# Designing a minibinder against a Kitasatospora WXG100 protein

A phenylalanine lies amid a helical stretch of leucines, valines and methionines, with acidic and amide side chains along the margins. This is the site on our target, a WXG100 family type VII secretion protein from Kitasatospora. All structures here are models, so read every effect on binding as a prediction, not a measurement.

Target sequence: MADIQLQHEAIDNAFQELISAAQTMQSNLDELVQQLQTLAQQSGSYKEAFQDFFKVVHDNETQMHDDIHKGAQILDTMNHTMRYADQAAAAGF

Starting 68-residue binder: LKNFLLKFLKYLAEIFNKADEVVEKTGSDEMEKIVVKERNKAKEIAIKIIKKEFDDDEELIEFVKKNL

The two are predicted to dock like this:
């Protein structure tokens, strides 16, 4: 019980820190996209290159968002499973 | 957890590599400065989390150095 709970807490802390870092990097990518988009509109040049860039960003950010969401669900499932096991042990079943 | 970070760093690498292509095609020093700034911010965040949660894992550090 104690060893399992400590392992889950350590994983939870590391995963929360990782999720936070990923969200910060994703926000910074949004800033990059906005700044480059603004410069592209000012120049009016190289539309094909920027269309390709925006597609790469969109595809990768979609995957990033999905991975973060899946990670949050795994963490929630682990926390829910841990709570159920504690209640069952306390009841003596 | 390591695989999640590695996969996320690969997404970043693809984005920054494509951004480098845009900078080269445009020849824009201003765009280059923006890309360098944002790349450095991503590197700092990645190295910080690797140090904090992954004990300076050599594979992760090498990935950042080679790909970001």
């Amino acid at each position: 019980m104690a060893d399992i709970q400590l392992q889950h807490e350590a994983i939870d802390n590391a995963f929360q820190e990782l999720i936070s870092a990923a969200q910060t990097m994703q926000s910074n990518l949004d800033e990059l996209v906005q700044q480059l988009q603004t410069l592209a509109q000012q120049s009016g040049s190289y539309k094909e290159a920027f269309q390709d860039f925006f597609k790469v960003v969109h595809d990768n950010e979609t995957q990033m968002h999905d991975d973060i969401h899946k990670g949050a669900q795994i963490l929630d499932t682990m926390n829910h499973t841990m709570r159920y096991a504690d209640q069952a042990a306390a009841a003596g079943f | 957890l390591k695989n999640f970070l590695l996969k996320f760093l690969k997404y970043l690498a693809e984005i920054f590599n494509k951004a480098d292509e845009v900078v080269e095609k445009t020849g824009s020093d201003e765009m280059e400065k923006i890309v360098v700034k944002e790349r450095n911010k991503a590197k700092e965040i990645a190295i910080k989390i690797i140090k904090k949660e992954f004990d300076d894992d050599e594979e992760l550090i090498e990935f950042v150095k080679k790909n970001l």

The binder lays two helices across the site, with its Ala19 and Val22 against that phenylalanine, target Phe53. Each trial makes substitutions in the reference, the best binder so far.

## Trial 1: Phe4Tyr, Glu38Asp

Phe4Tyr with Glu38Asp scores below the starting design. Tyr4 stays against target Asp67 and also reaches Gly71, while the shorter Asp38 keeps target Leu32 and no longer crowds the like charge of Glu31. However, binder Phe8 and Phe16 lose target Met25 and Leu29, and Lys18 loses its salt bridge to target Asp52. These losses may outweigh the local gains.

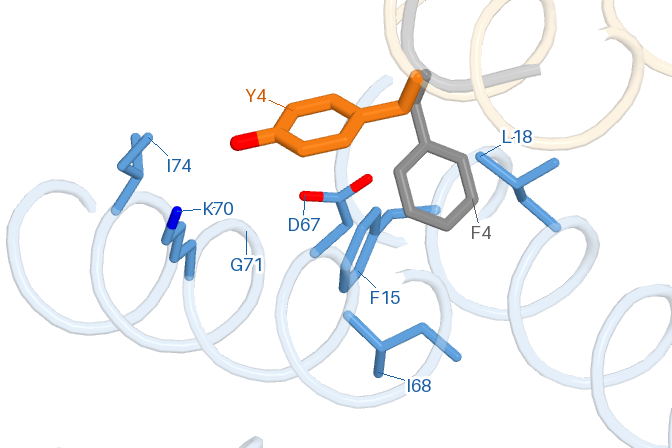
Phe4Tyr near target Asp67 and Gly71, with the old side chain gray, the new one orange and target residues blue. The close-ups each come from a single predicted structure, whose polar contacts are dashed; the text counts only contacts that most of the models share.

## Trial 2: Phe4His, Ala19Tyr, Glu38Asn

Phe4His, Ala19Tyr and Glu38Asn together are predicted to bind far worse, and the binder finds no reliable placement. The original residues met target Asp67, Phe53 and Leu32, respectively. A tyrosine may not fit where a methyl group faced Phe53, though the other substitutions could also contribute.

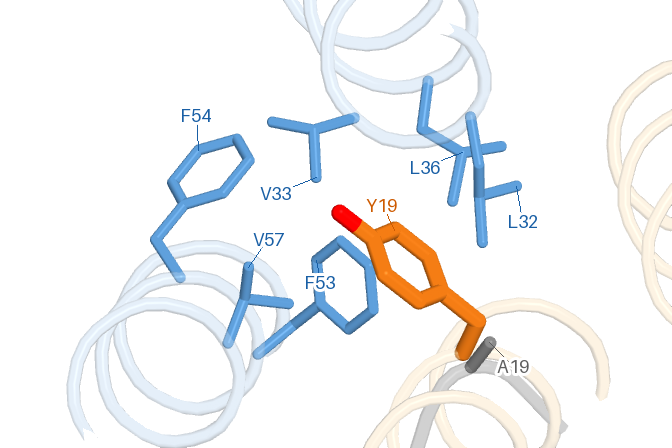
Ala19Tyr, overlaid on the earlier design's pose, near target Leu36, Phe53 and Val57.

## Trial 3: Val22Trp, Lys41Thr

With Val22Trp and Lys41Thr, predicted binding is reduced. Val22 rested on target Phe50 and Phe53; the bulky indole keeps Phe50 and reaches Leu36, Ala40 and Ala49, but leaves Phe53. Thr41 gives up the salt bridge to target Glu31 and only grazes Asn28. Either loss could explain the decline.

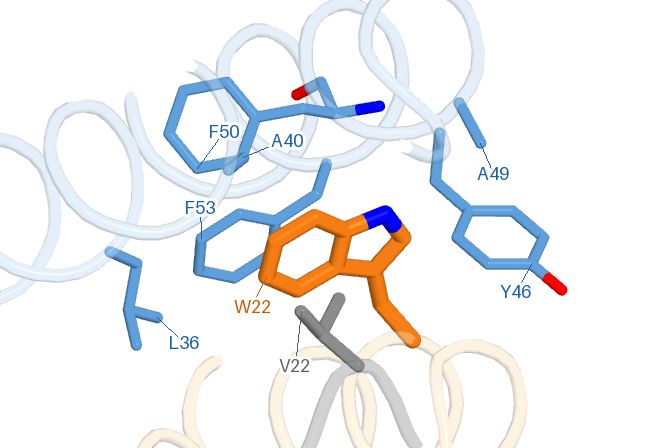
Val22Trp among target Leu36, Ala40, Phe50 and Phe53.

## Trial 4: Ile15Phe, Lys25Ile, Ile34Tyr

The combination of Ile15Phe, Lys25Ile and Ile34Tyr is computed to be strongly unfavorable, leaving no dependable model of the complex. Ile15 nestled against target Leu29, Val57 and Asn60, and Ile34 against Gln35, Leu36 and Leu39, whereas Lys25 only brushed the target. Aromatic rings plausibly overfill one or both isoleucine sites.

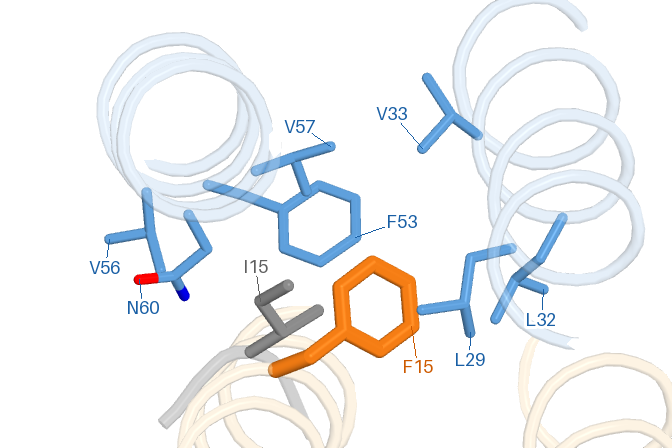
Ile15Phe near target Leu29, Val57 and Asn60.

## Trial 5: Glu38Gln, Ala42Asn, Glu53Gln

The binder carrying Glu38Gln, Ala42Asn and Glu53Gln scores above the reference and replaces it. On the second helix, Glu38 and Glu53 sat near target Glu31 and Glu17, like charge against like. Neutral Gln38 now hydrogen-bonds to target Gln35, and Gln53 to Glu17 and the Ala14 backbone. Asn42 reaches further than alanine, lying against target Met25 and hydrogen-bonding to Asn28.

Trading repulsion for hydrogen bonds is a reasonable explanation, but no single substitution can take the credit. Asn38 was also neutral, and it appeared in a much poorer combination.

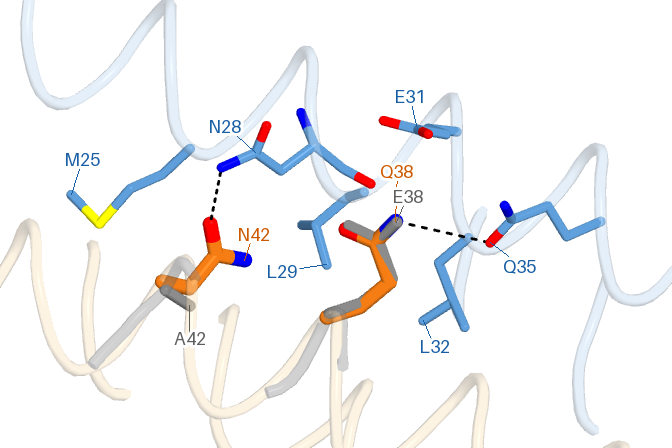
Glu38Gln and Ala42Asn beside target Met25, Asn28, Glu31 and Gln35.

## Trial 6: Leu1Tyr, Ile45Gln, Lys52His

Predicted binding is reduced by Leu1Tyr, Ile45Gln and Lys52His. At the binder's N-terminus, Tyr1 exchanges target Leu18 for Ile11. Gln45 loses target Thr24 and brings a polar amide to nonpolar Ala21 and Met25. His52 offers target Glu17 a hydrogen bond in place of a salt bridge, and binder Asn42 loses its bond to Asn28. Several small costs may add up.

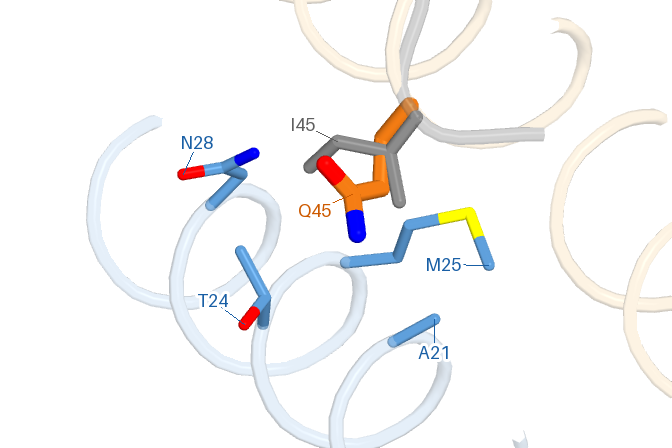
Ile45Gln beside target Ala21, Thr24 and Met25.

## Trial 7: Leu5Lys, Ile15Leu

Leu5Lys with Ile15Leu scores far below the reference and yields no convincing complex. Lysine puts a charge where Leu5 met greasy target Leu18. Leucine matches isoleucine's size but branches differently, which may matter against target Leu29 and Val57. Neither effect is isolated.

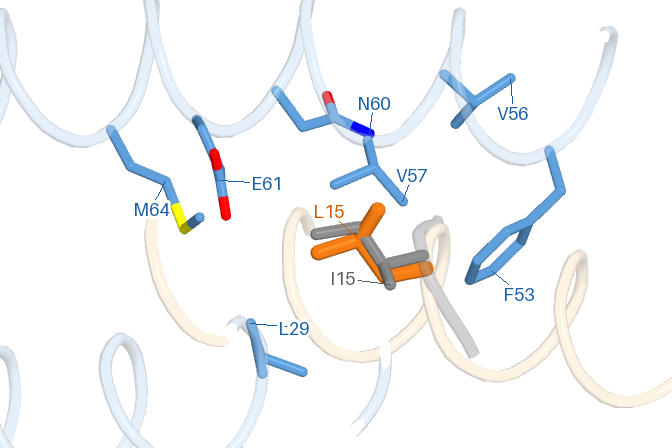
Ile15Leu near target Leu29, Val57 and Asn60.

## Trial 8: Leu1Ser, Val35Ile

Leu1Ser and Val35Ile give a design predicted to bind better, and it becomes the reference. Ser1 only skims target Phe15 and Leu18, which leucine covered. Ile35 lightly touches target Leu32 and Leu36, where valine sat firmly on Leu36. Binder Gln38 gains target Asn28, but Lys7 loses its salt bridge to Asp67. The contacts do not explain the improvement.

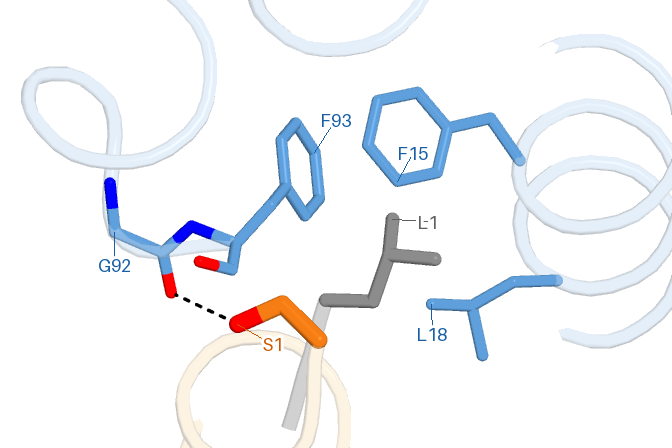
Leu1Ser near target Phe15, Leu18 and Phe93.

## Trial 9: Lys7Arg, Tyr11Arg

Lys7Arg with Tyr11Arg leaves predicted binding essentially unchanged, so neither is kept. Arg7 restores the salt bridge to target Asp67. Arg11 still lies along target Asn60, Gln63 and Met64, but hydrogen-bonds to Asn60 instead of Asp67. The effects may be small, or may cancel.

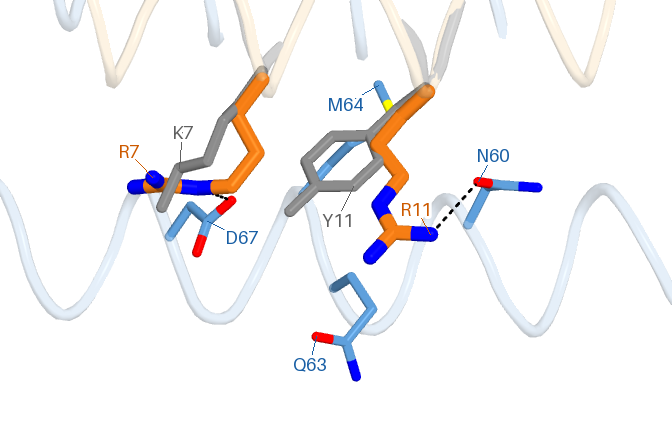
Tyr11Arg and Lys7Arg near target Asn60, Gln63, Met64 and Asp67.

## Trial 10: Ile35Val, Ile49Val

Ile35Val and Ile49Val score about level with the reference, which stays. Restored Val35 settles back on target Leu36. Val49, a carbon shorter than the isoleucine that met target Glu17 and Leu18, only grazes Leu18 and Ala21. Either branched side chain seems acceptable at these positions.

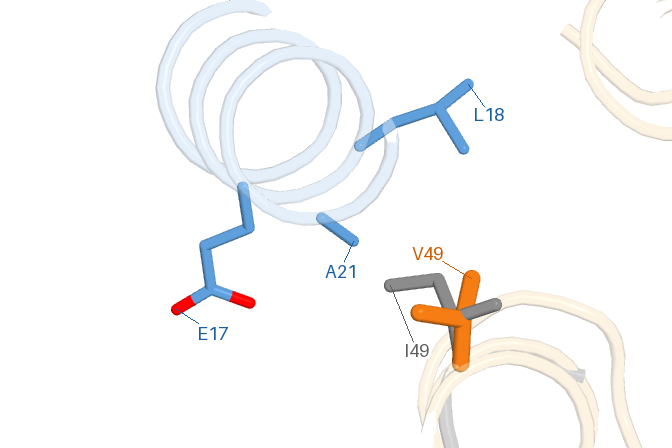
Ile49Val beside target Glu17, Leu18 and Ala21.

## Trial 11: Lys7Arg, Lys18Ala

Pairing Lys7Arg with Lys18Ala is computed to be favorable, and both enter the reference. Arg7 again bridges to target Asp67. Ala18 keeps lysine's contacts with target Phe53 and Val56 without holding a charge beside them, and binder Lys25 now pairs with target Asp52. Because Arg7 brought no net gain in trial 9, Ala18 is a tempting explanation, but Arg11 may have masked a benefit there.

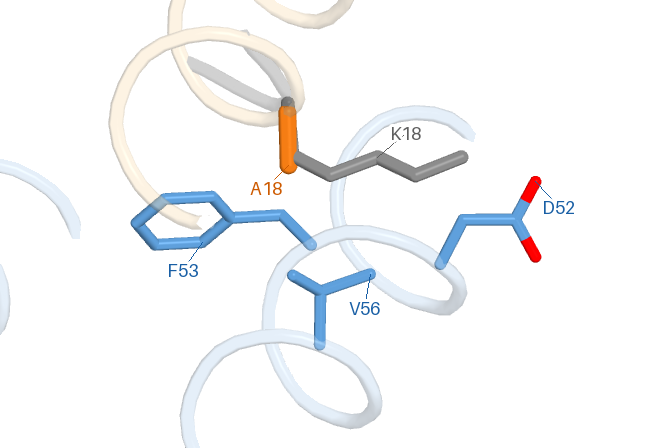
Lys18Ala beside target Asp52, Phe53 and Val56.

## Trial 12: Glu14Asp, Ala18Leu

Predicted binding is sharply reduced with Glu14Asp and Ala18Leu. The shorter Asp14 hardly reaches target Asn60, which glutamate lay against. Leu18 meets the same target Phe53 and Val56 as alanine, while binder Lys25 loses its bridge to Asp52. Leucine's branched bulk may fit less well than alanine or flexible lysine, though the contacts hardly account for so large a drop.

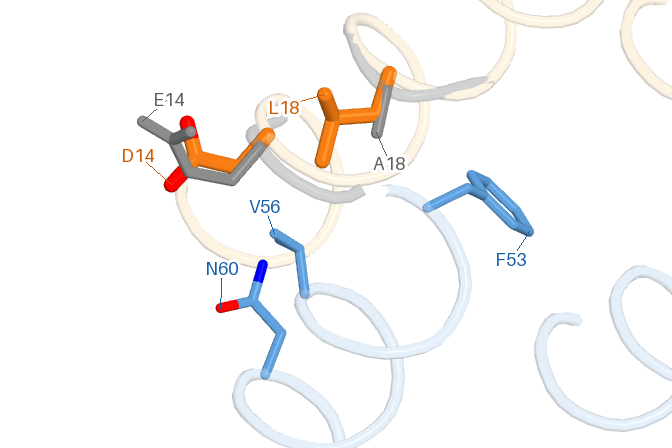
Ala18Leu and Glu14Asp near target Phe53, Val56 and Asn60.

## Trial 13: Lys25Glu, Met31Ile

Lys25Glu with Met31Ile is computed to be roughly neutral and is not adopted. Glu25 stays on target Ala49 but cannot pair with Asp52, suggesting that this salt bridge is dispensable. Ile31 keeps target Leu39, Tyr46 and Phe50, and binder Ile34 picks up the Leu36 contact that methionine made.

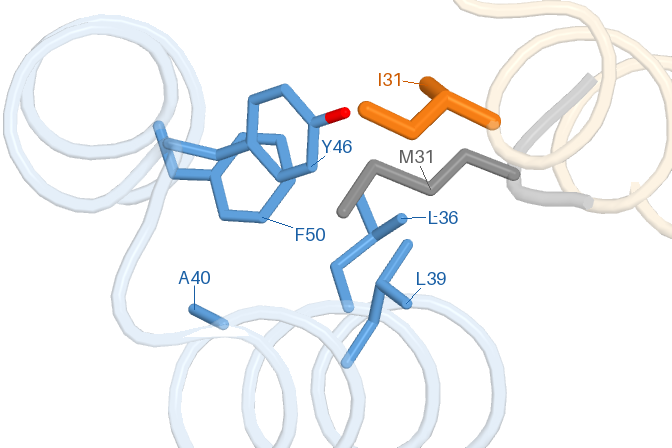
Met31Ile among target Leu36, Leu39, Tyr46 and Phe50.

## Trial 14: Met31Ile, Arg39Leu

Met31Ile and Arg39Leu make little difference to predicted binding, and the reference holds. Ile31 again gives up target Leu36. Leu39 reaches target Leu32, where arginine had no lasting contact, but binder Leu12 and Phe16 lose Leu29. Hydrophobic packing appears to shift without a net gain.

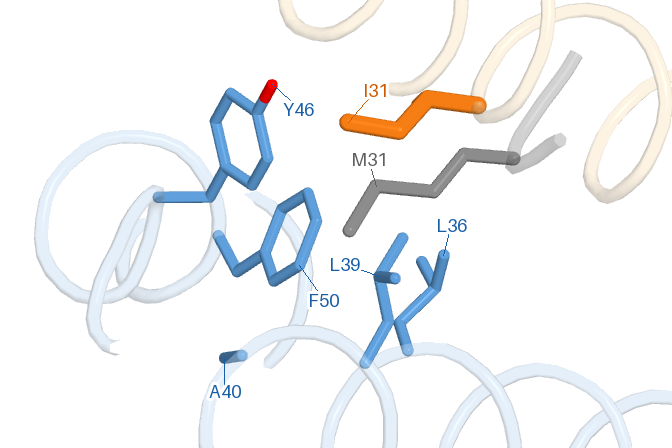
Met31Ile near target Leu36, Ala40 and Phe50.

## Trial 15: Phe16Ile, Lys25Glu, Arg39Leu

Phe16Ile, Lys25Glu and Arg39Leu together score below the reference. Phe16 spanned target Leu29 and Leu32; the smaller isoleucine holds neither, and Leu39 only brushes them. Glu25 again forfeits the bridge to target Asp52. Since Glu25 and Leu39 each appeared in neutral variants, losing the ring is the likeliest cause.

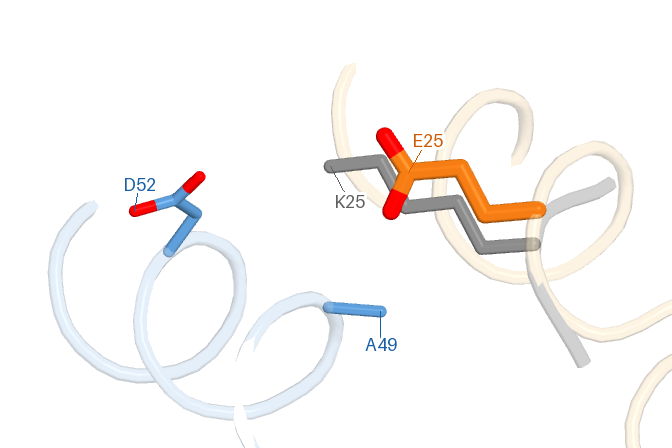
Lys25Glu beside target Ala49 and Asp52.

## Trial 16: Lys25Glu, Met31Ile, Arg39Leu

With Lys25Glu, Met31Ile and Arg39Leu, predicted binding is about the same, and nothing is carried forward. Glu25 loses target Asp52, Ile31 loses Leu36, and Leu39 gains Leu32. This variant differs from the previous one only in keeping Phe16 and adding Ile31, which strengthens the case for the phenylalanine, even though its contact with target Leu29 lapses here.

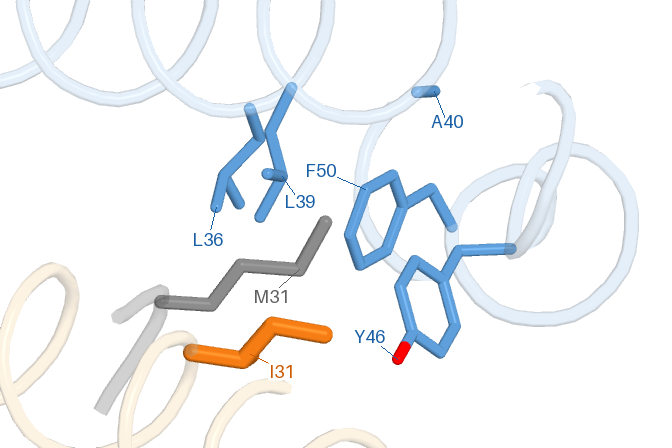
Met31Ile beside target Leu39, Tyr46 and Phe50.

## Trial 17: Leu5Ile, Thr26Met, Lys52Thr

A binder with Leu5Ile, Thr26Met and Lys52Thr is predicted to bind worse. Ile5 retains target Leu18. Met26 extends from target Tyr46 to Phe50, while binder Met31 loses Tyr46. Short, neutral Thr52 cannot form lysine's salt bridge to target Glu17. That bridge also disappeared in trial 6, making its loss a plausible but unproven cause.

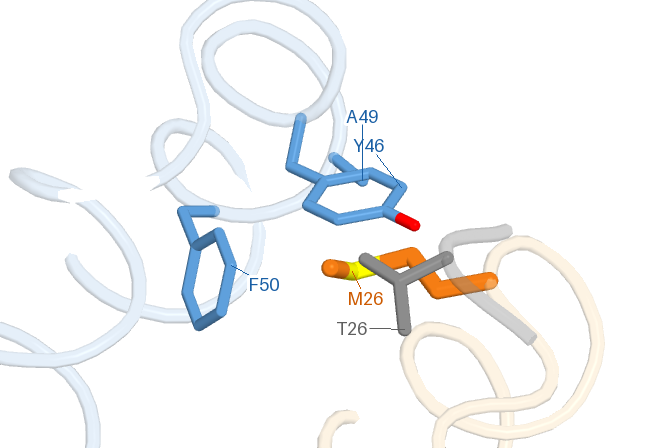
Thr26Met near target Tyr46, Ala49 and Phe50.

## Trial 18: Phe8Ile, Ile49Val

Phe8Ile with Ile49Val scores on a par with the reference and is not retained. Ile8 keeps target Ala22 but surrenders Met25, Met64 and Ile68, and Val49 again loosens its hold on Leu18. Binder Phe4 picks up target Ile68, perhaps compensating in part. A residue with broad contacts can evidently be replaceable in the model.

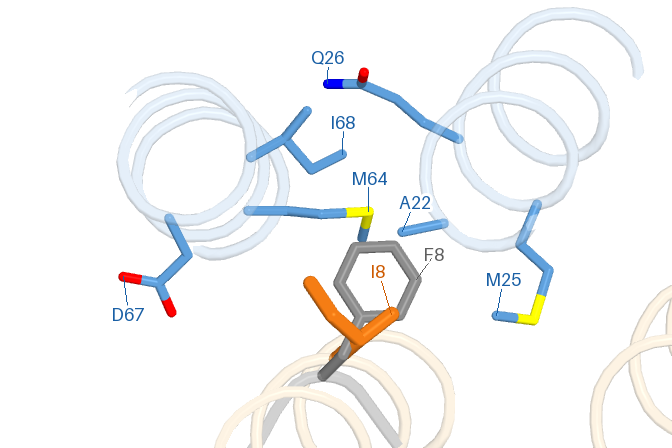
Phe8Ile among target Ala22, Met25, Met64 and Ile68.

## The resulting design

The best design comes from trial 11 and is predicted to bind far better than the start, with a confidently modeled interface. It carries Leu1Ser, Lys7Arg, Lys18Ala, Val35Ile, Glu38Gln, Ala42Asn and Glu53Gln.

Final sequence: SKNFLLRFLKYLAEIFNAADEVVEKTGSDEMEKIIVKQRNKNKEIAIKIIKKQFDDDEELIEFVKKNL

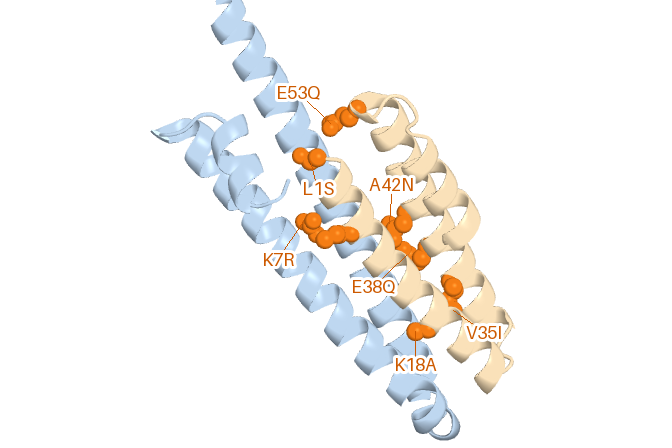
The final complex, with the target pale blue, the binder pale orange and side chains that differ from the start as orange spheres.

## What this target wants from a binder

Because substitutions came in groups, these preferences are inferences. The predictions favor a closely fitted hydrophobic center: binder Ile15 against target Leu29 and Val57, Phe16 over Leu29 and Leu32, and compact Ala18, Ala19 and Val22 around Phe53. Nonpolar binder Leu5, Ile34 and Ile45 extend the interface to target Leu18, Leu39 and Met25. Binder positions 8, 31, 35 and 49 appear to accept alternative hydrophobic side chains.

Along the margins, the predictions favor positive residues at binder positions 7, 41 and 52, facing target Asp67, Glu31 and Glu17, and neutral amides at 38, 42 and 53, with glutamine's length at 38. The charge at binder position 25 seems to matter little.

They argue against added bulk around target Phe53, reshaping binder Ile15, shrinking Phe16, putting polar groups on the hydrophobic face, and placing acids beside target Glu17 or Glu31.